Nanobody variants against a TfoX-like protein

The target was a TfoX-like protein from Pseudonocardiaceae.

Target sequence: MTDTDVLDGLVTQLGSFGVRTSRLFGEPALKDVEGKTFACLHGGALACRLGQGTQAHTEAMAMGDTHLFDPSGKGRPMPDWVSLPEAHSARWAEFASAAMSVPH

Starting nanobody, numbered sequentially along the chain: QLQLVESGGGLVQAGGSMRLSCAASGTIINRPMGWHRQAPGKQRELVAKIFLDYTKYDDSVKGRFTISRDNTKNTVYLQMNSLKVEDTAVYYCAAWTPRIVTWAYWGQGTQVTVSS

All structures and outcomes were computational predictions, and none was confirmed by experiment.

The first variant carried Tyr54Ile in the binder's CDR2. The tyrosine lay against target loop residues Phe17, Gly18 and Val33 and hydrogen-bonded to the backbone of target Ser16. In the prediction, this variant looked like a worse binder than the starting design, which remained the current lead. It could not be placed reliably on the target, possibly because a branched aliphatic side chain covers this patch less well than a flat ring.

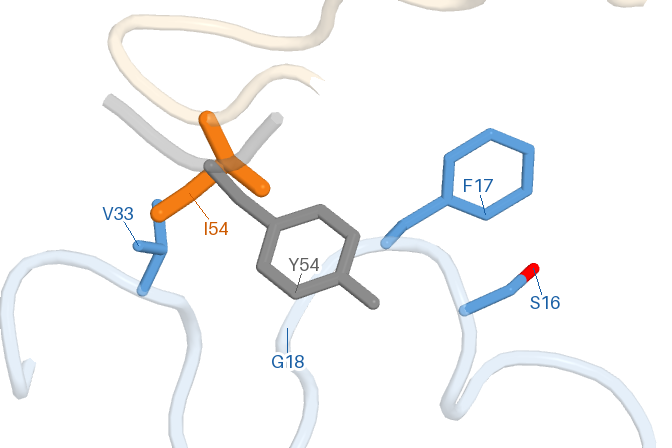
Tyr54Ile beside target Ser16, Phe17, Gly18 and Val33, with the old side chain gray, the new one orange and target residues blue. The close-ups each come from a single predicted structure, whose polar contacts are dashed; the description keeps to bonds found in a majority of the models.

Asn30Arg changed a CDR1 residue that touched target Ser101 and Pro103 and hydrogen-bonded to that serine through its own backbone. Relative to the current lead, the edit made the nanobody a better predicted binder, and it was carried forward. Arg30 kept those contacts, formed salt bridges with target Asp32 and Glu34, and hydrogen-bonded to the target backbone at Met100 and Val102. An unfavorable approach between binder Asp53 and target Glu34 also disappeared. The long, positive side chain probably helped by linking the acidic loop to the target's C-terminal segment.

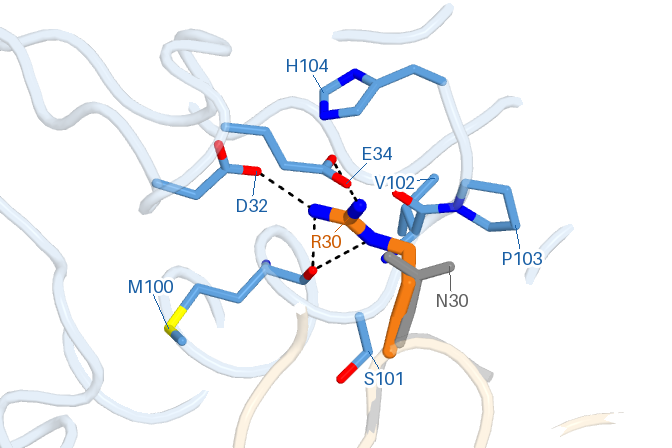
Asn30Arg with target Asp32, Glu34 and Met100 through His104.

Arg30Val put a small hydrophobic residue in place of the arginine that paired with target Asp32 and Glu34. The edit was predicted to weaken binding greatly. No dependable binding geometry emerged, consistent with valine having neither the reach nor the charge to engage those acids.

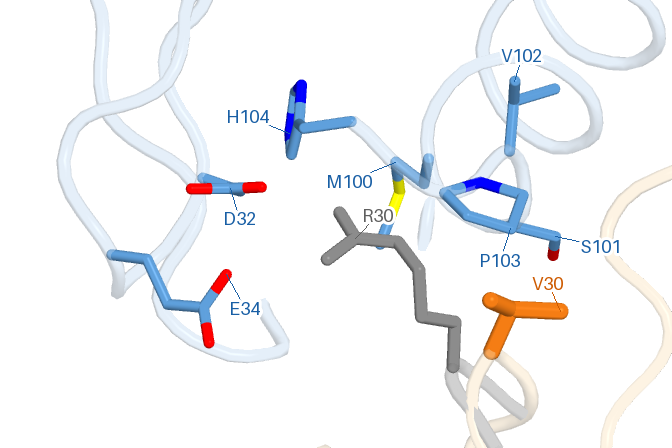
Arg30Val laid onto the earlier design's pose, near target Asp32, Glu34 and Ser101.

Arg30Lys/Leu52Phe/Asp53Ile altered the same arginine along with two CDR2 residues: Leu52, which rested on target Val33 and Glu34, and Asp53, which only grazed that valine. The computed result was a far worse binder, with an uncertain position on the target. Lysine preserves the charge but not arginine's broad hydrogen-bonding group, although either CDR2 edit could also have been responsible.

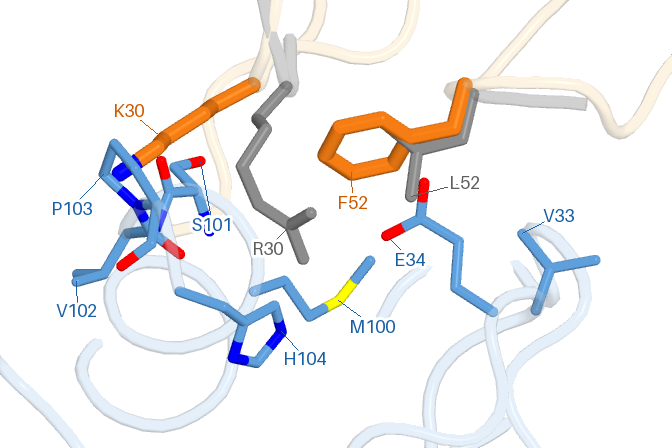
Arg30Lys and Leu52Phe laid onto the earlier design's pose, near target Val33, Glu34 and Met100 through His104.

Arg30Thr placed a short polar side chain where arginine had linked the target's acidic loop and C-terminal segment. Compared with the current lead, it produced much looser predicted binding, and the complex could not be modelled with confidence. A hydroxyl close to the backbone was apparently no substitute for a long, charged group.

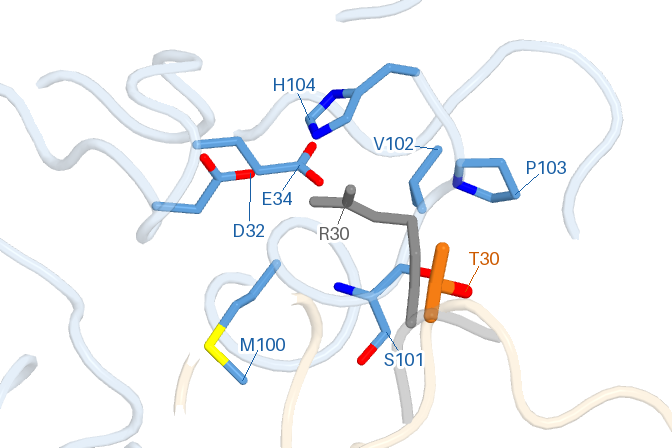
Arg30Thr with target Asp32, Glu34 and Met100 through His104.

Phe51Met/Leu52Val/Asp53Asn changed three consecutive CDR2 residues. Binder Phe51 contacted target Phe17 and Met100, while the other two lay by target Val33. The edits were expected to render the nanobody far less potent at binding than the current lead. No reliable interface was obtained. Loss of the aromatic ring at position 51 was a plausible cause, but this variant did not isolate it.

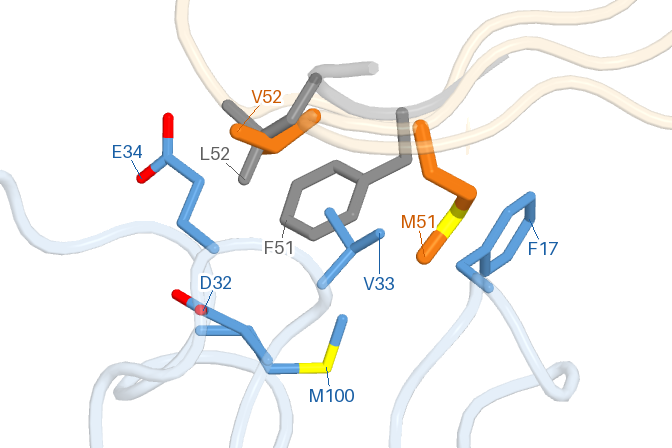
Phe51Met and Leu52Val laid onto the earlier design's pose, near target Phe17, Val33, Glu34 and Met100.

Trp103Phe reduced the size of a CDR3 aromatic residue that leaned on target Phe17. The modelled variant looked like a far better binder and became the current lead. Phe103 only brushed target Phe17, but binder Trp96 gained a hydrogen bond to target Ser97, and binder Val101 reached target Glu94. Binder Tyr54 lost its hydrogen bond to target Ser16, which therefore seemed dispensable. The smaller ring may have let CDR3 settle more closely against the target helix bearing Glu94 and Ser97.

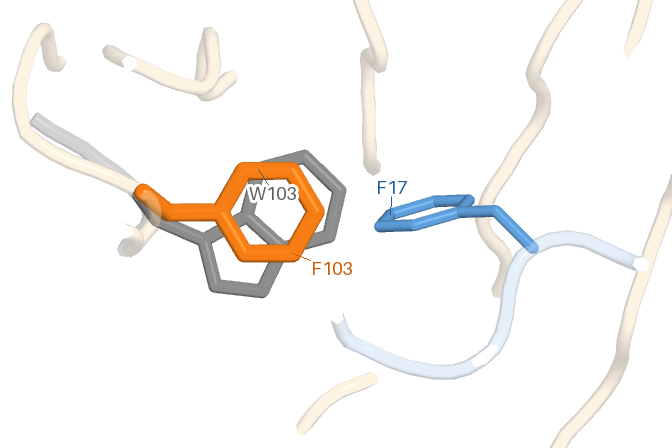
Trp103Phe beside target Phe17.

Tyr54Ser removed the CDR2 ring covering target Phe17, Gly18 and Val33 while retaining a hydroxyl. Relative to the current lead, it made the nanobody a much poorer predicted binder, with no well-defined placement. Together with the isoleucine variant, this suggested that the position depended on a broad aromatic surface more than on hydrophobicity or a hydroxyl alone.

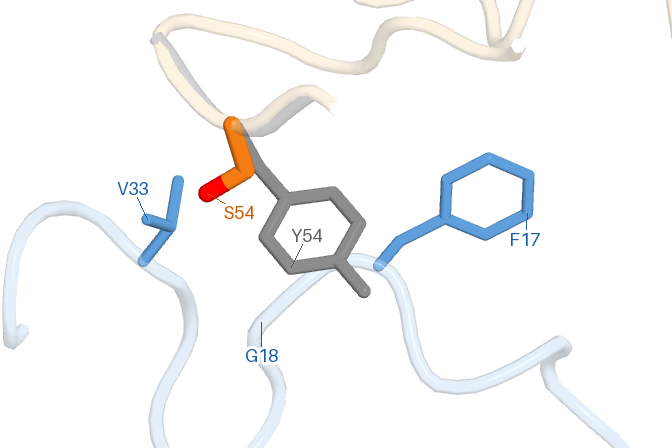
Tyr54Ser laid onto the earlier design's pose, near target Phe17, Gly18 and Val33.

Ile29Ser/Phe51Tyr/Ala104Gly made one edit in each CDR. Binder Ile29 and Ala104 had no consistent target contact, whereas Phe51 sat against target Phe17 and Met100. The combination improved predicted binding, and all three edits were carried forward. Tyr51 kept the ring's contacts, extended to target Asp32 and Val33, and hydrogen-bonded to the backbone of target Met100, a bond that binder Arg30 gave up. Ser29 and Gly104 made no lasting contact. The added hydroxyl offered the most visible explanation, but effects of the other edits on loop shape could not be excluded.

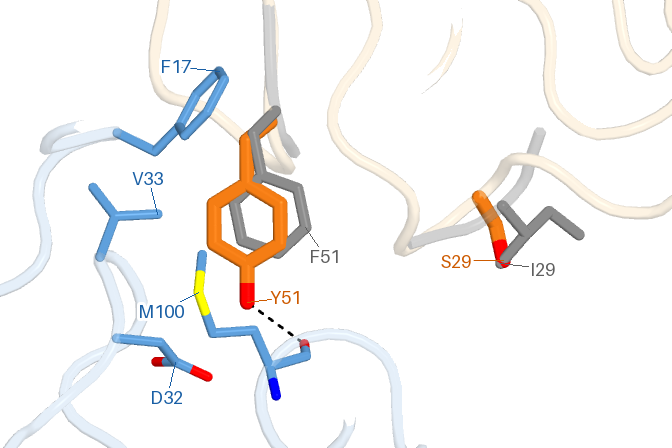
Phe51Tyr and Ile29Ser with target Phe17, Asp32, Val33 and Met100.

Trp96Ala truncated the CDR3 residue that spanned target Leu14, Gly15 and Phe17 and hydrogen-bonded to target Ser97. The prediction was a far worse binder. Alanine made no stable contact, and binder Pro98 and Tyr51 lost their packing against target Ser97 and Val33, respectively. Binder Arg30 and Tyr54 regained hydrogen bonds to the target backbone, but these apparently could not offset the loss of the large indole surface.

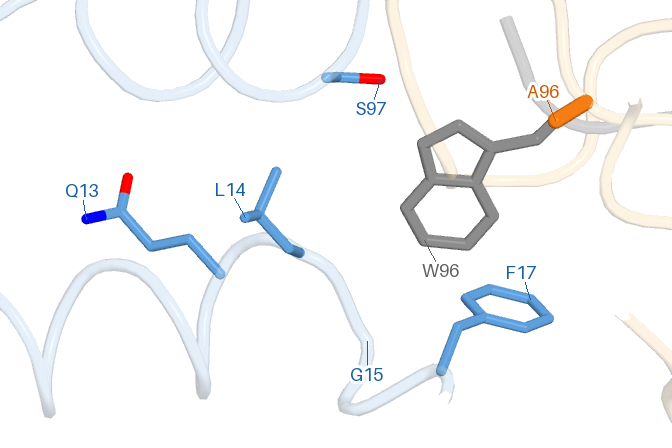
Trp96Ala with target Gln13, Leu14, Gly15, Phe17 and Ser97.

Leu52Val shortened the CDR2 side chain resting on target Val33 and Glu34. Compared with the current lead, it produced about equivalent computed binding and was not retained. Valine touched the same residues, with small contact changes elsewhere, suggesting that a smaller aliphatic group was sufficient here.

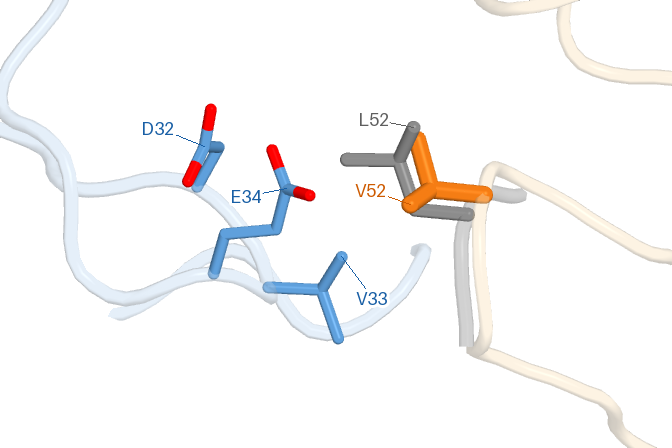
Leu52Val beside target Asp32, Val33 and Glu34.

Arg30Asn/Trp96Asp/Arg99Lys replaced the binder's arginine at the acidic loop, its tryptophan over target Leu14 and Phe17, and a CDR3 arginine that formed salt bridges with target helix residues Glu59 and Glu94. The edits were predicted to leave the nanobody far less potent at binding than the current lead. No trustworthy arrangement of the complex resulted. Earlier single edits had favored both Arg30 and Trp96, so their joint removal probably contributed, while the effect of Lys99 could not be separated.

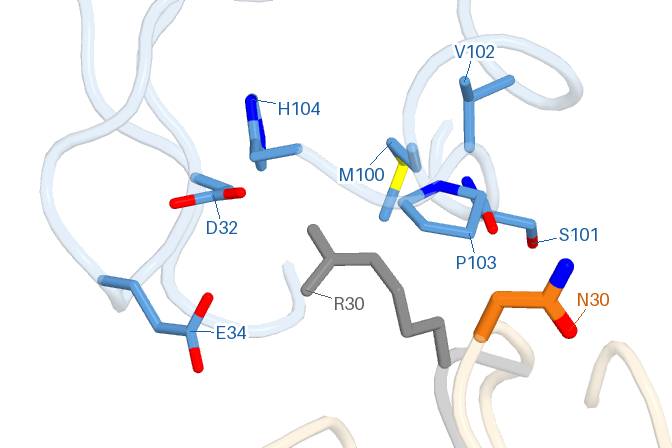
Arg30Asn laid onto the earlier design's pose, near target Asp32, Glu34 and Met100 through His104.

Phe103Tyr added a hydroxyl to the CDR3 ring that lightly touched target Phe17. In the model, the variant looked like neither a better nor a worse binder than the current lead, so phenylalanine stayed. Tyrosine made the same marginal contact, although binder Val101 lost its packing against target Leu14. Either single ring seemed to fit better than the bulkier tryptophan.

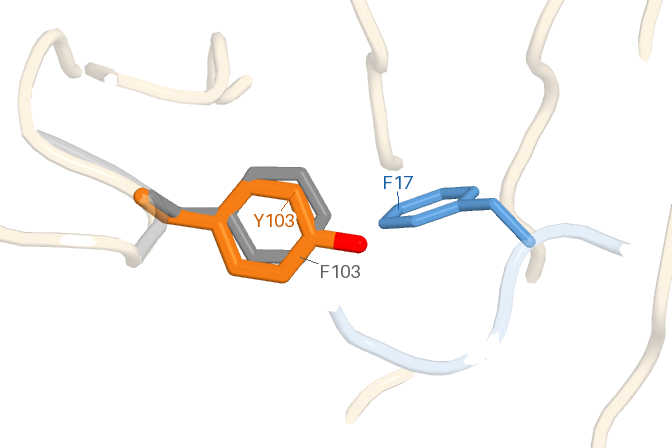
Phe103Tyr beside target Phe17.

Leu52Ile/Arg99Ser/Val101Ala altered the leucine on target Val33 and Glu34, the arginine paired with target Glu59 and Glu94, and a CDR3 valine lying against target helix residues Leu14, Ala93 and Glu94. Relative to the current lead, the edits made the nanobody a far poorer predicted binder. Ile52 preserved the leucine's contacts, but Ser99 lost the salt bridges and Ala101 only skimmed target Gln13 and Ala93. The CDR3 edits were thus the likelier causes, in unknown proportion.

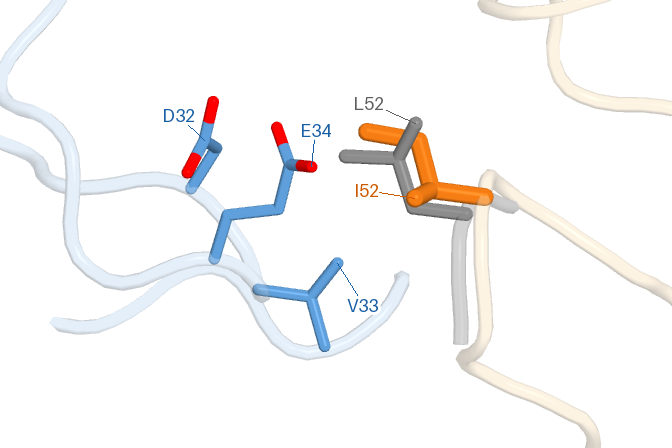
Leu52Ile beside target Asp32, Val33 and Glu34.

Pro32Phe/Leu52Val/Pro98Ser changed the same leucine and two binder prolines, Pro32 of CDR1 against target Phe17 and Pro98 of CDR3 against target Ser97 and Ala98. The combination sharply weakened predicted binding and left the nanobody's position unresolved. Because Leu52Val alone had been tolerated, the proline edits were implicated, perhaps through crowding at position 32 or a more flexible CDR3.

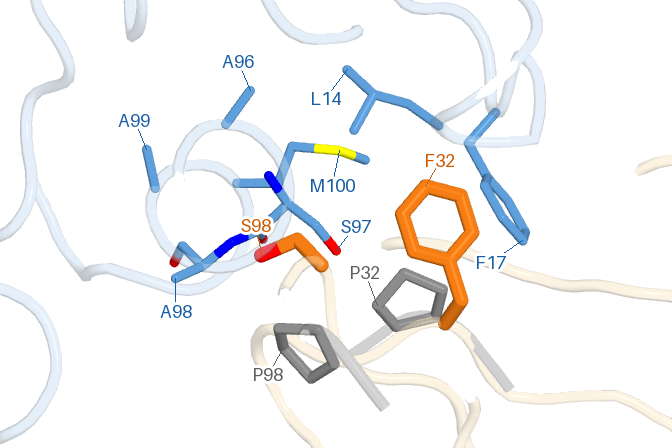
Pro98Ser and Pro32Phe laid onto the earlier design's pose, near target Leu14, Phe17, Ser97 and Ala98.

Leu52Asn introduced a polar side chain of similar size where leucine met target Val33 and Glu34. The modelled outcome was a worse binder. Asparagine scarcely contacted either residue, and binder Trp96 lost its packing against target Gly15. Given the tolerance for valine, nonpolar character appeared to matter more than exact size.

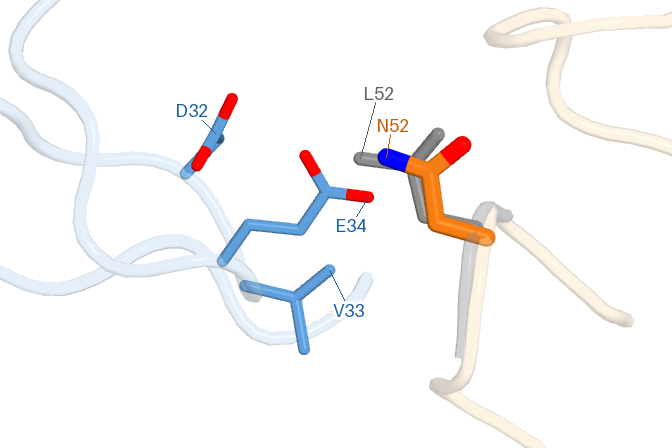
Leu52Asn beside target Asp32, Val33 and Glu34.

Leu52Ile/Arg99Lys/Val101Gly again changed the binder's leucine on target Val33, its arginine at target Glu59 and Glu94, and its valine against target Leu14, Ala93 and Glu94. Compared with the current lead, it produced looser predicted binding. Ile52 kept its packing and Lys99 kept the salt bridges, whereas Gly101 made only a glancing contact with target Gln13. Loss of the valine was the likeliest cause. The setback was smaller than with Ser99 and Ala101, consistent with a benefit from positive charge at position 99, though neither variant isolated it.

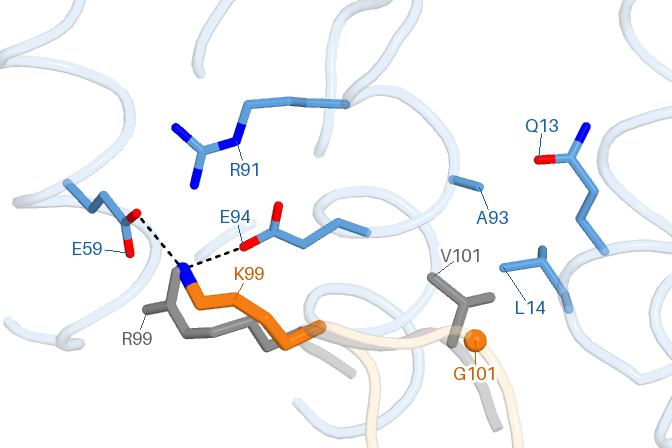
Arg99Lys and Val101Gly with target Gln13, Leu14, Glu59, Arg91, Ala93 and Glu94.

The best design overall carried Ile29Ser/Asn30Arg/Phe51Tyr/Trp103Phe/Ala104Gly. It was predicted to bind far better than the starting nanobody, and its interface was modelled with confidence.

Final sequence: QLQLVESGGGLVQAGGSMRLSCAASGTISRRPMGWHRQAPGKQRELVAKIYLDYTKYDDSVKGRFTISRDNTKNTVYLQMNSLKVEDTAVYYCAAWTPRIVTFGYWGQGTQVTVSS

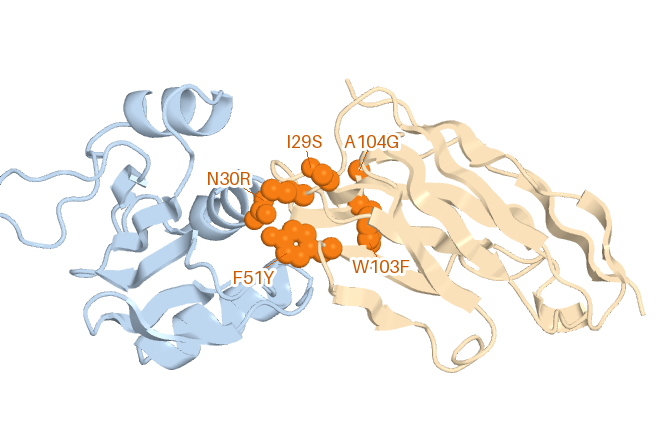
The whole final complex, with the target pale blue, the binder pale orange and side chains that differ from the start as orange spheres.

Overall, the predictions favored a binder that surrounded target Phe17 with rings and offered positive charges to the acidic patches nearby. Binder Tyr51, Tyr54 and Trp96 supplied the aromatic surface, supported by Pro32 and by Lys49, which hydrogen-bonded to the backbone of target Gly15 and was never varied. Arginine was preferred at binder position 30, where it reached target Asp32, Glu34 and the C-terminal segment. Position 52 suited an aliphatic residue such as leucine or valine, and position 103 suited phenylalanine or tyrosine. Less direct evidence, from combined edits, favored a positive residue at binder position 99 facing target Glu59 and Glu94, valine at 101, and retention of the prolines at 32 and 98. The predictions argued against short neutral residues at binder position 30, a polar residue such as asparagine at 52, loss of the rings at 54 or 96, and tryptophan at 103.